Target, the plasmid stabilization system protein ParE (residues unprefixed): MEVKVLWSDTALGQLEDIYSYYKEKASPTVARKIVKKLIEVSLILESNPMVGVLEPLLKGRVYGKEYRFLVEKNYKIIYCFNANIVEVMAVFDARQNPEKLKALTD

Starting antibody Fv (heavy chain H:, light chain L:, each numbered sequentially): VH: EVQLVQSGAEVKKPGSSVKVSCKASGGFGLFDIISWVRQAPGQGLEWMGAIIPKIDFTNYAQKFQGRVTITADESTSTAYMELSSLRSEDTAVYYCAREIFNKGPLDYWGQGTLVTVSS VL: NFMLTQPHSVSESPGKTVTISCTRSSGSIGVNSVQWYQQRPGSAPTTVIYENNKRPSGVPDRFSGSIDSSSNSASLTISGLKTEDEADYYCQSGVSVPLILIFGGGTKLTVL

Structure prediction before any mutation:
């Protein structure tokens, strides 16, 4: 069964923030590499939508949705899967207070 | 608001290379995708490959792997497609087209560049 | 990868309705969005349908798109045909990983 991977506006905005941060703090080359890798990792979900670890902090917060994540370096790629669509909900810096994840469901 | 303006027509000999440019007015957004699509006389549209210029993420159609190189120069907001080892069957109109990753269809097309390969 | 197959040509009279099919060779038609492009001679293609059944601004509502899982196909339907609709029509789909676009072979629409 083939799966479509879509990024939410929130997740895309977070990629832009990550790009801007590393462009300033390191270089455009470093920023490109990090953002490229985050996108590539998420696209693996097209063939393996259930491979991500269930996110316990979001369990049961939205009826009918299970939130999962993939990890790339310091980032958690938060997604849900329903009706053959993976939606990437956020790219969360795992070094932050994990309770901030609950804002995704507000 | 975004226009894609391509370089002019070219006449090439077999065995040579061609490099077609595609300038995006308004620049590249982080998620802009520039695809290259060609159309031989009387034939359909054939996808060659694409690039996300801001992150240098590329992919090529298997048919063109090894002969096509797609690049971009962010400072001039220009994408390039280079096709090497030209043959007569490479005679076609070459289009660049833009979409936004994850959001839309090919929504802006360049005017096309005729490349003629003849001996 | 998969292929998209279209009839080579279709024709119909002004005022009538035509349907152009686009059949996917492997995998389900419903998994990847189908776009439709209109190309008039000497011009670049323009989008008439995206995301299976949506029309860009400025495209008349007599253009409609659909998918059918039982035949594994998409369809472009043009009702109230006008002579200006005479063009080549291409379906297009793709695969997210890796980034790939796939075009149908194209259909020449003649309005007789």
């Amino acid at each position: 069964m083939e799966v479509k991977v879509l990024w939410s506006d929130t997740a895309l905005g977070q990629l832009e923030d990550i790009y801007s941060y590393y462009k300033e703090k390191a270089s455009p080359t470093v920023a490109r590499k990090i953002v490229k890798k985050l996108i590539e990792v998420s696209l693996i979900l097209e063939s393996n939508p259930m491979v991500g670890v269930l996110e316990p902090l979001l369990k049961g917060r939205v009826y009918g949705k299970e939130y999962r994540f993939l990890v790339e370096k310091n980032y958690k790629i938060i997604y849900c899967f329903n009706a053959n669509i993976v939606e990437v909900m956020a790219v969360f810096d795992a070094r932050q207070n994990p309770e901030k994840l609950k804002a995704l469901t507000d | 608001e975004v226009q894609l303006v391509q370089s002019g027509a070219e006449v090439k000999k077999p065995g040579s290379s061609v490099k077609v440019s595609c300038k995006a007015s308004g620049g590249f957004g982080l998620f802009d995708i520039i695809s290259w699509v060609r159309q031989a006389p009387g034939q359909g549209l054939e996808w060659m490959g694409a690039i996300i210029p801001k992150i240098d993420f590329t992919n090529y159609a298997q048919k063109f792997q090894g002969r096509v190189t797609i690049t971009a120069d962010e400072s001039t907001s220009t994408a390039y497609m280079e096709l090497s080892s030209l043959r007569s069957e490479d005679t076609a109109v070459y289009y660049c087209a833009r979409e936004i990753f994850n959001k839309g269809p090919l929504d802006y097309w360049g005017q096309g560049t005729l490349v003629t390969v003849s001996s | 990868n998969f292929m998209l197959t279209q009839p080579h040509s279709v024709s119909e009279s002004p005022g009538k309705t035509v349907t152009i099919s686009c059949t996917r060779s492997s995998g389900s038609i419903g998994v990847n969005s189908v776009q439709w492009y209109q190309q008039r001679p000497g011009s670049a293609p323009t989008t008439v349908i995206y995301e299976n059944n949506k029309r860009p601004s400025g495209v008349p509502d007599r253009f409609s798109g659909s998918i059918d899982s039982s035949s594994n196909s998409a369809s472009l339907t043009i009702s109230g045909l006008k002579t200006e609709d005479e063009a080549d029509y291409y379906c297009q789909s793709g695969v997210s990983v890796p980034l790939i676009l796939i075009f149908g072979g194209g259909t020449k629409l003649t309005v007789l």

All structures and binding effects here are predicted by computation, not measured.

## L:V31K and L:V95I

Problem: Would you keep the L:V31K, L:V95I variant or drop it?

Solution: Drop it; predicted binding suffers. Originally, L:V31 grazes E2, V3 and K4, and L:V95 grazes E46. The variant cannot be placed reliably, so contacts offer no explanation.

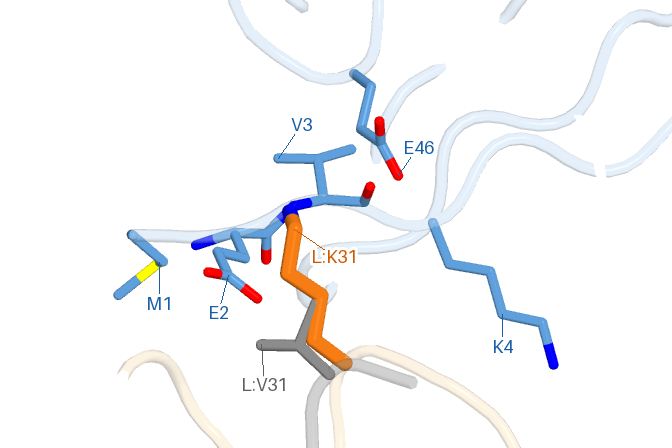
L:V31K overlaid on the earlier pose near E2, V3 and K4, with the old side chain gray, the new orange and target residues blue. Each close-up shows one of several predicted models, with close polar atoms joined by dashes; the text goes by what most predictions agree on, which may be fewer bonds.

## L:N32F

Problem: Does binding get worse or better with L:N32F?

Solution: Far better, by prediction, and this becomes the baseline. Asparagine only brushes E2, whereas phenylalanine packs against E2 and K4, and L:S96 gains contact with E46. The ring probably covers the hydrocarbon stems of the two charged side chains.

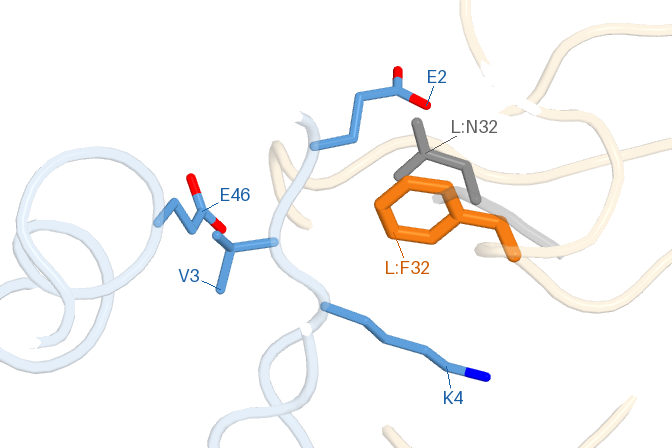
L:N32F beside E2, V3, K4 and E46.

## L:V31E and L:S96Y

Problem: Where does the L:V31E, L:S96Y variant stand relative to the baseline?

Solution: Far behind it in predicted binding. L:E31 gives up valine's packing on E2, and L:Y96 loses serine's contact with E46. Contact with L43 passes from L:P98 to L:V97. Repulsion from E2 or tyrosine's bulk could be responsible.

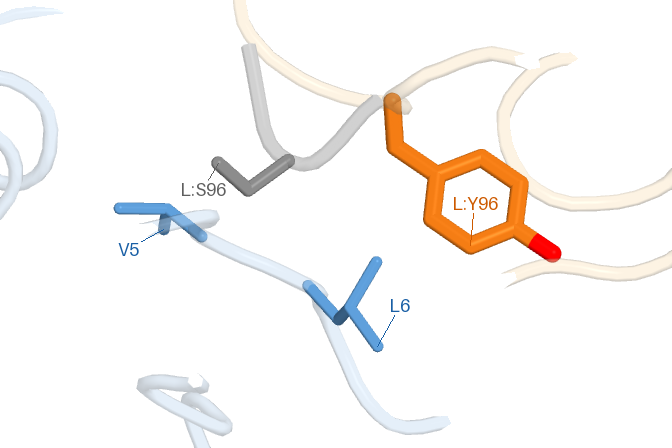
L:S96Y near V5 and L6, with the old binder overlaid on the new pose.

## H:F101L and L:S28Y

Problem: Where does the H:F101L, L:S28Y variant land?

Solution: Below the baseline, as modelled. H:F101 rests against W7 and L12, while the smaller leucine scarcely reaches L12, suggesting a less filled hydrophobic patch. However, L:Y28 also loses serine's faint contact with E2, and L:S96 leaves E46, so the cause is unresolved.

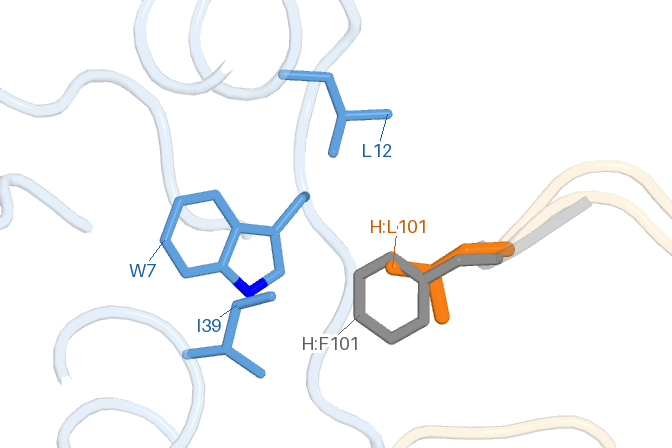
H:F101L beside W7, L12 and I39.

## L:S28N and L:V31I

Problem: Do L:S28N and L:V31I together tend to improve or spoil binding?

Solution: They are predicted to improve it, and both join the baseline. L:N28 turns a glancing contact with E2 into a backbone hydrogen bond, while L:I31 packs against N84 where valine met E2. Either change could supply the gain.

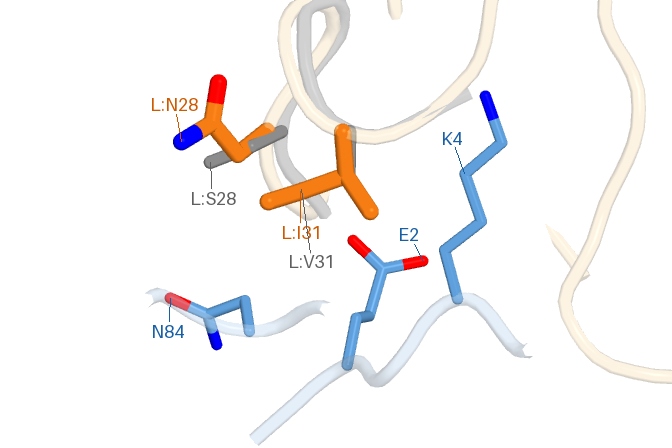
L:V31I and L:S28N near E2, K4 and N84.

## H:F31W and L:N28Q

Problem: Is binding increased, decreased or unchanged by H:F31W with L:N28Q?

Solution: Sharply decreased, in the prediction. Tryptophan keeps phenylalanine's contacts with L12 and L15, adds E16 and I39, and hydrogen-bonds to E16. The longer L:Q28 loses the hydrogen bond to E2. That loss or strain from the larger ring may matter, but the contacts alone do not explain so large a drop.

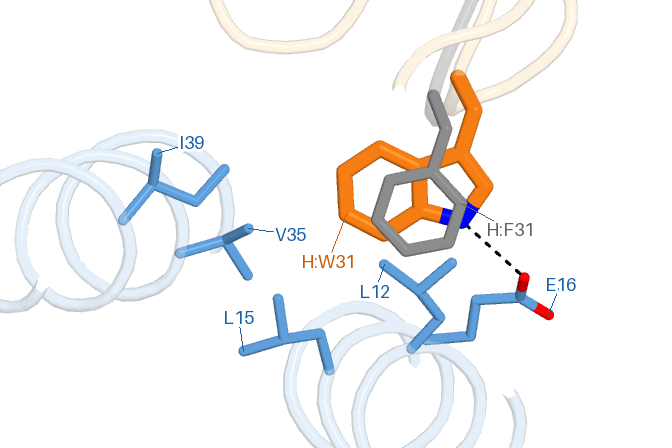
H:F31W among L12, L15, E16 and I39.

## H:F57R and H:F101E

Problem: Would you keep or drop the H:F57R, H:F101E variant?

Solution: Drop it; computed binding suffers badly. In the baseline, H:F57 lies against L43 and H:F101 against W7, L12 and I39. No dependable pose emerges for the variant, plausibly because burying charges on these nonpolar surfaces is costly.

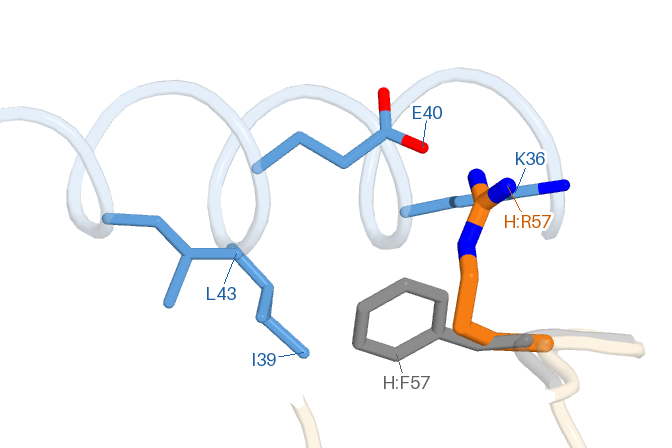
H:F57R overlaid on the earlier pose near K36, I39, E40 and L43.

## L:N28S and L:F32N

Problem: Can you tell me whether L:N28S with L:F32N makes binding worse or better?

Solution: Much worse, the prediction says. Restoring these starting residues removes L:N28's hydrogen bond to E2 and the ring's packing on E2 and K4. The pose shifts: L:N32 bonds to the W7 backbone, and H:N102 stops packing against W7. This light-chain loop seems to help position the whole antibody.

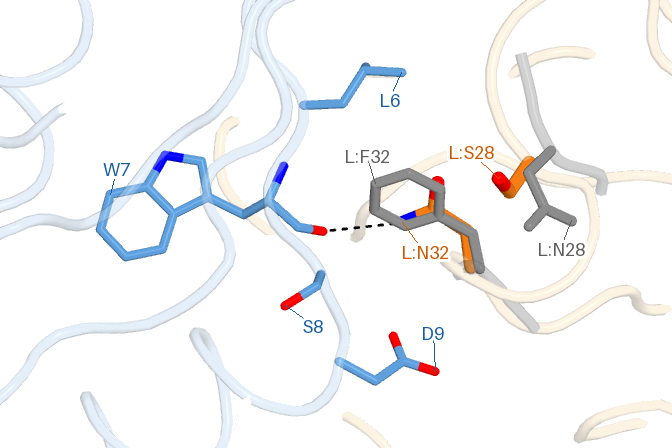
L:F32N and L:N28S with L6, W7, S8 and D9, the old binder overlaid on the new pose.

## H:K54V

Problem: Would you tell me where H:K54V stands against the baseline?

Solution: About level in predicted binding, so lysine stays. Valine removes a positive charge near K23, packs against Y19 and retains the backbone hydrogen bond to R32. That bond needs no particular side chain, which may explain the tolerance.

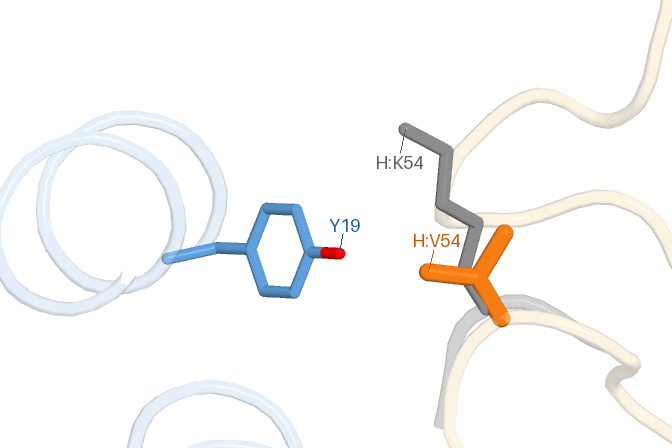
H:K54V beside Y19.

## H:L30N and L:G27R

Problem: Where does the H:L30N, L:G27R variant land relative to the baseline?

Solution: Far below it, as computed. H:L30 normally leans on E16 and Y19, and L:G27 skims E2; the variant's placement is uncertain. Polar asparagine may replace leucine's packing poorly, or the light-chain loop may need glycine's flexibility.

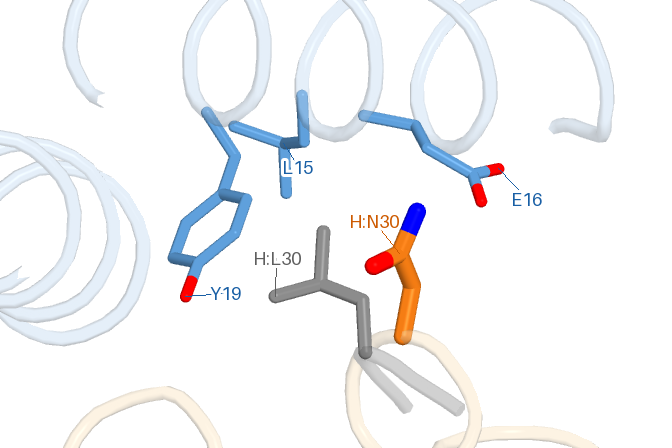
H:L30N overlaid on the earlier pose near L15, E16 and Y19.

## H:N102L

Problem: Could you let me know whether H:N102L improves or spoils binding?

Solution: It is expected to spoil it severely. Asparagine packs against L6 and W7 and hydrogen-bonds to the W7 backbone. Leucine, similar in size but nonpolar, keeps only the W7 packing. This target strand apparently needs a hydrogen-bonding partner.

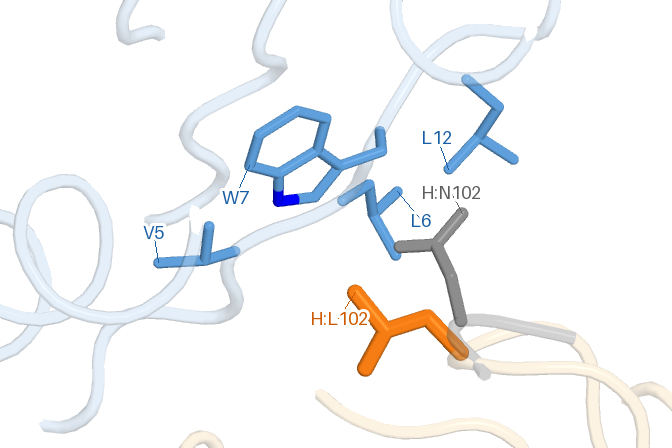
H:N102L beside V5, L6, W7 and L12.

## H:K54T and H:F101L

Problem: How would you classify binding with H:K54T and H:F101L: increased, decreased or unchanged?

Solution: Decreased, by prediction. H:T54 preserves the backbone bond to R32, but H:L101 trades packing on W7, L12 and I39 for a marginal touch of L12. Both variants containing H:F101L fall behind, suggesting the ring matters, though neither isolates it.

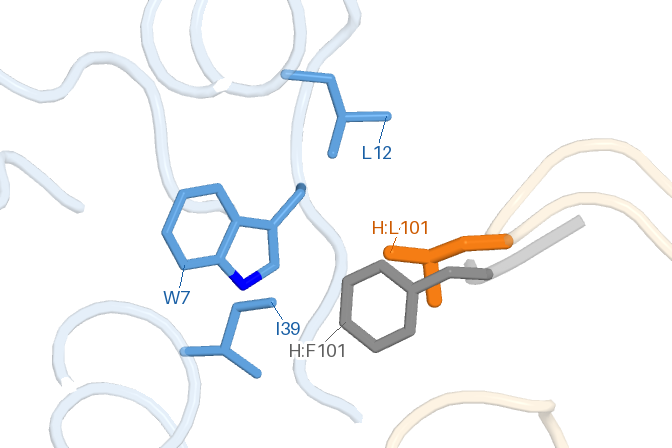
H:F101L near W7, L12 and I39.

## H:K54T and L:F32Y

Problem: Is the H:K54T, L:F32Y variant one to keep or drop?

Solution: Drop it; modelled binding falls steeply. H:T54 again holds the bond to R32. L:Y32 only skirts E2, V3, K4 and E46, where phenylalanine packed against E2 and K4. The added hydroxyl may fit poorly, although threonine could contribute.

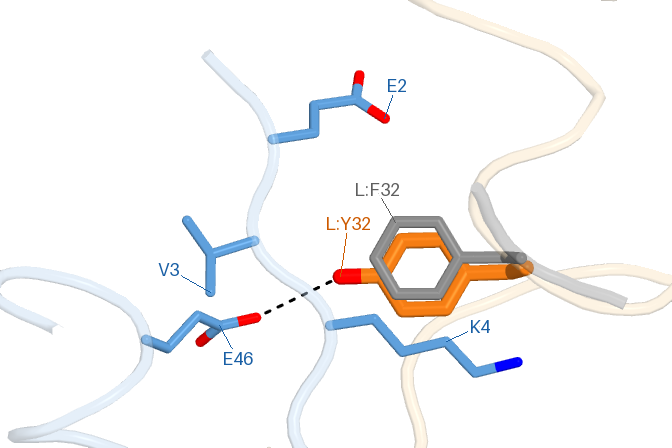
L:F32Y beside E2, V3, K4 and E46.

## H:I52M and L:V95K

Problem: Does binding get worse or better with H:I52M and L:V95K?

Solution: Better, according to the prediction, and both enter the baseline. Neither old residue touches the target consistently. H:M52 now just reaches I39, L:K95 just reaches E46, and H:F57 gains packing on K36. Methionine's reach or lysine's attraction to glutamate may help, but such light contacts leave the reason uncertain.

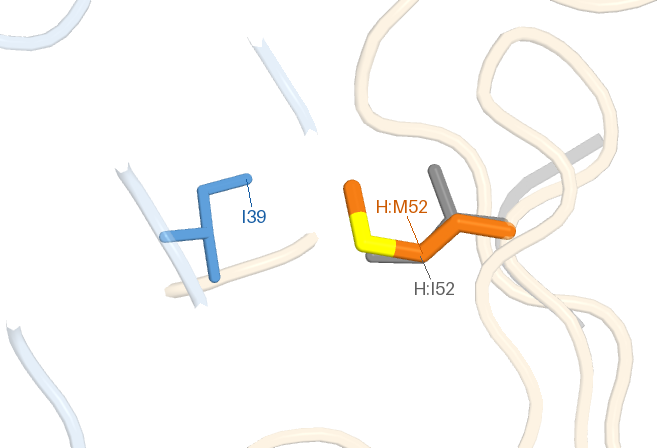
H:I52M beside I39.

## H:F31R and H:K54Y

Problem: Where does the H:F31R, H:K54Y variant stand against the baseline?

Solution: Far behind it in computed binding. H:R31 keeps L12 but loses L15 and E16, while H:Y54 packs against Y19 as lysine does. H:L30 also trades Y19 for L15, and H:F101 loses I39. Arginine probably suits this leucine patch poorly, though its effect is not isolated.

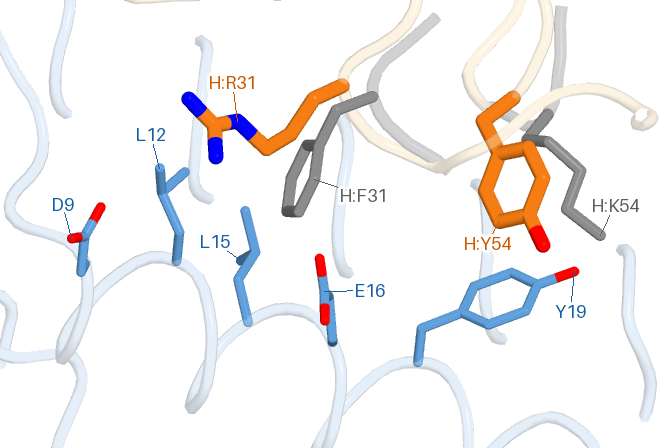
H:F31R and H:K54Y near L12, L15, E16 and Y19.

## What the predictions favor

The best design carries H:I52M, L:S28N, L:V31I, L:N32F and L:V95K, and is predicted to bind far better than the start.

Its sequence: VH: EVQLVQSGAEVKKPGSSVKVSCKASGGFGLFDIISWVRQAPGQGLEWMGAIMPKIDFTNYAQKFQGRVTITADESTSTAYMELSSLRSEDTAVYYCAREIFNKGPLDYWGQGTLVTVSS VL: NFMLTQPHSVSESPGKTVTISCTRSSGNIGIFSVQWYQQRPGSAPTTVIYENNKRPSGVPDRFSGSIDSSSNSASLTISGLKTEDEADYYCQSGKSVPLILIFGGGTKLTVL

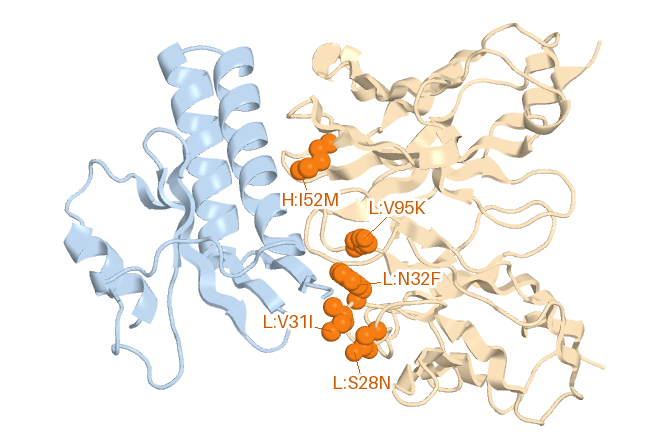
The final complex, with ParE pale blue, the antibody pale orange and side chains that differ from the start as orange spheres.

On ParE's helices, the predictions favor hydrophobic side chains: H:L30 against E16 and Y19, H:F31 against L12 and L15, H:I55 and H:F57 around K36, and H:F101 spanning L12, I39 and the strand residue W7.

Along the first strand, they favor phenylalanine at L:32 over E2 and K4, and asparagine at H:102 bonding to the W7 backbone; single mutations support both. Polar contacts surround them, with hydrogen bonds from L:N28 to E2 and from L:S96 to V5 and E46, and salt bridges from L:R24 to E2 and H:K103 to D9.

H:54 tolerates valine, but the predictions disfavor leucine at H:102. On the weaker evidence of paired mutations, they also disfavor charges in place of the heavy-chain phenylalanines at the interface, a smaller residue at H:101, and extra bulk at H:31, L:28, L:32 or L:96.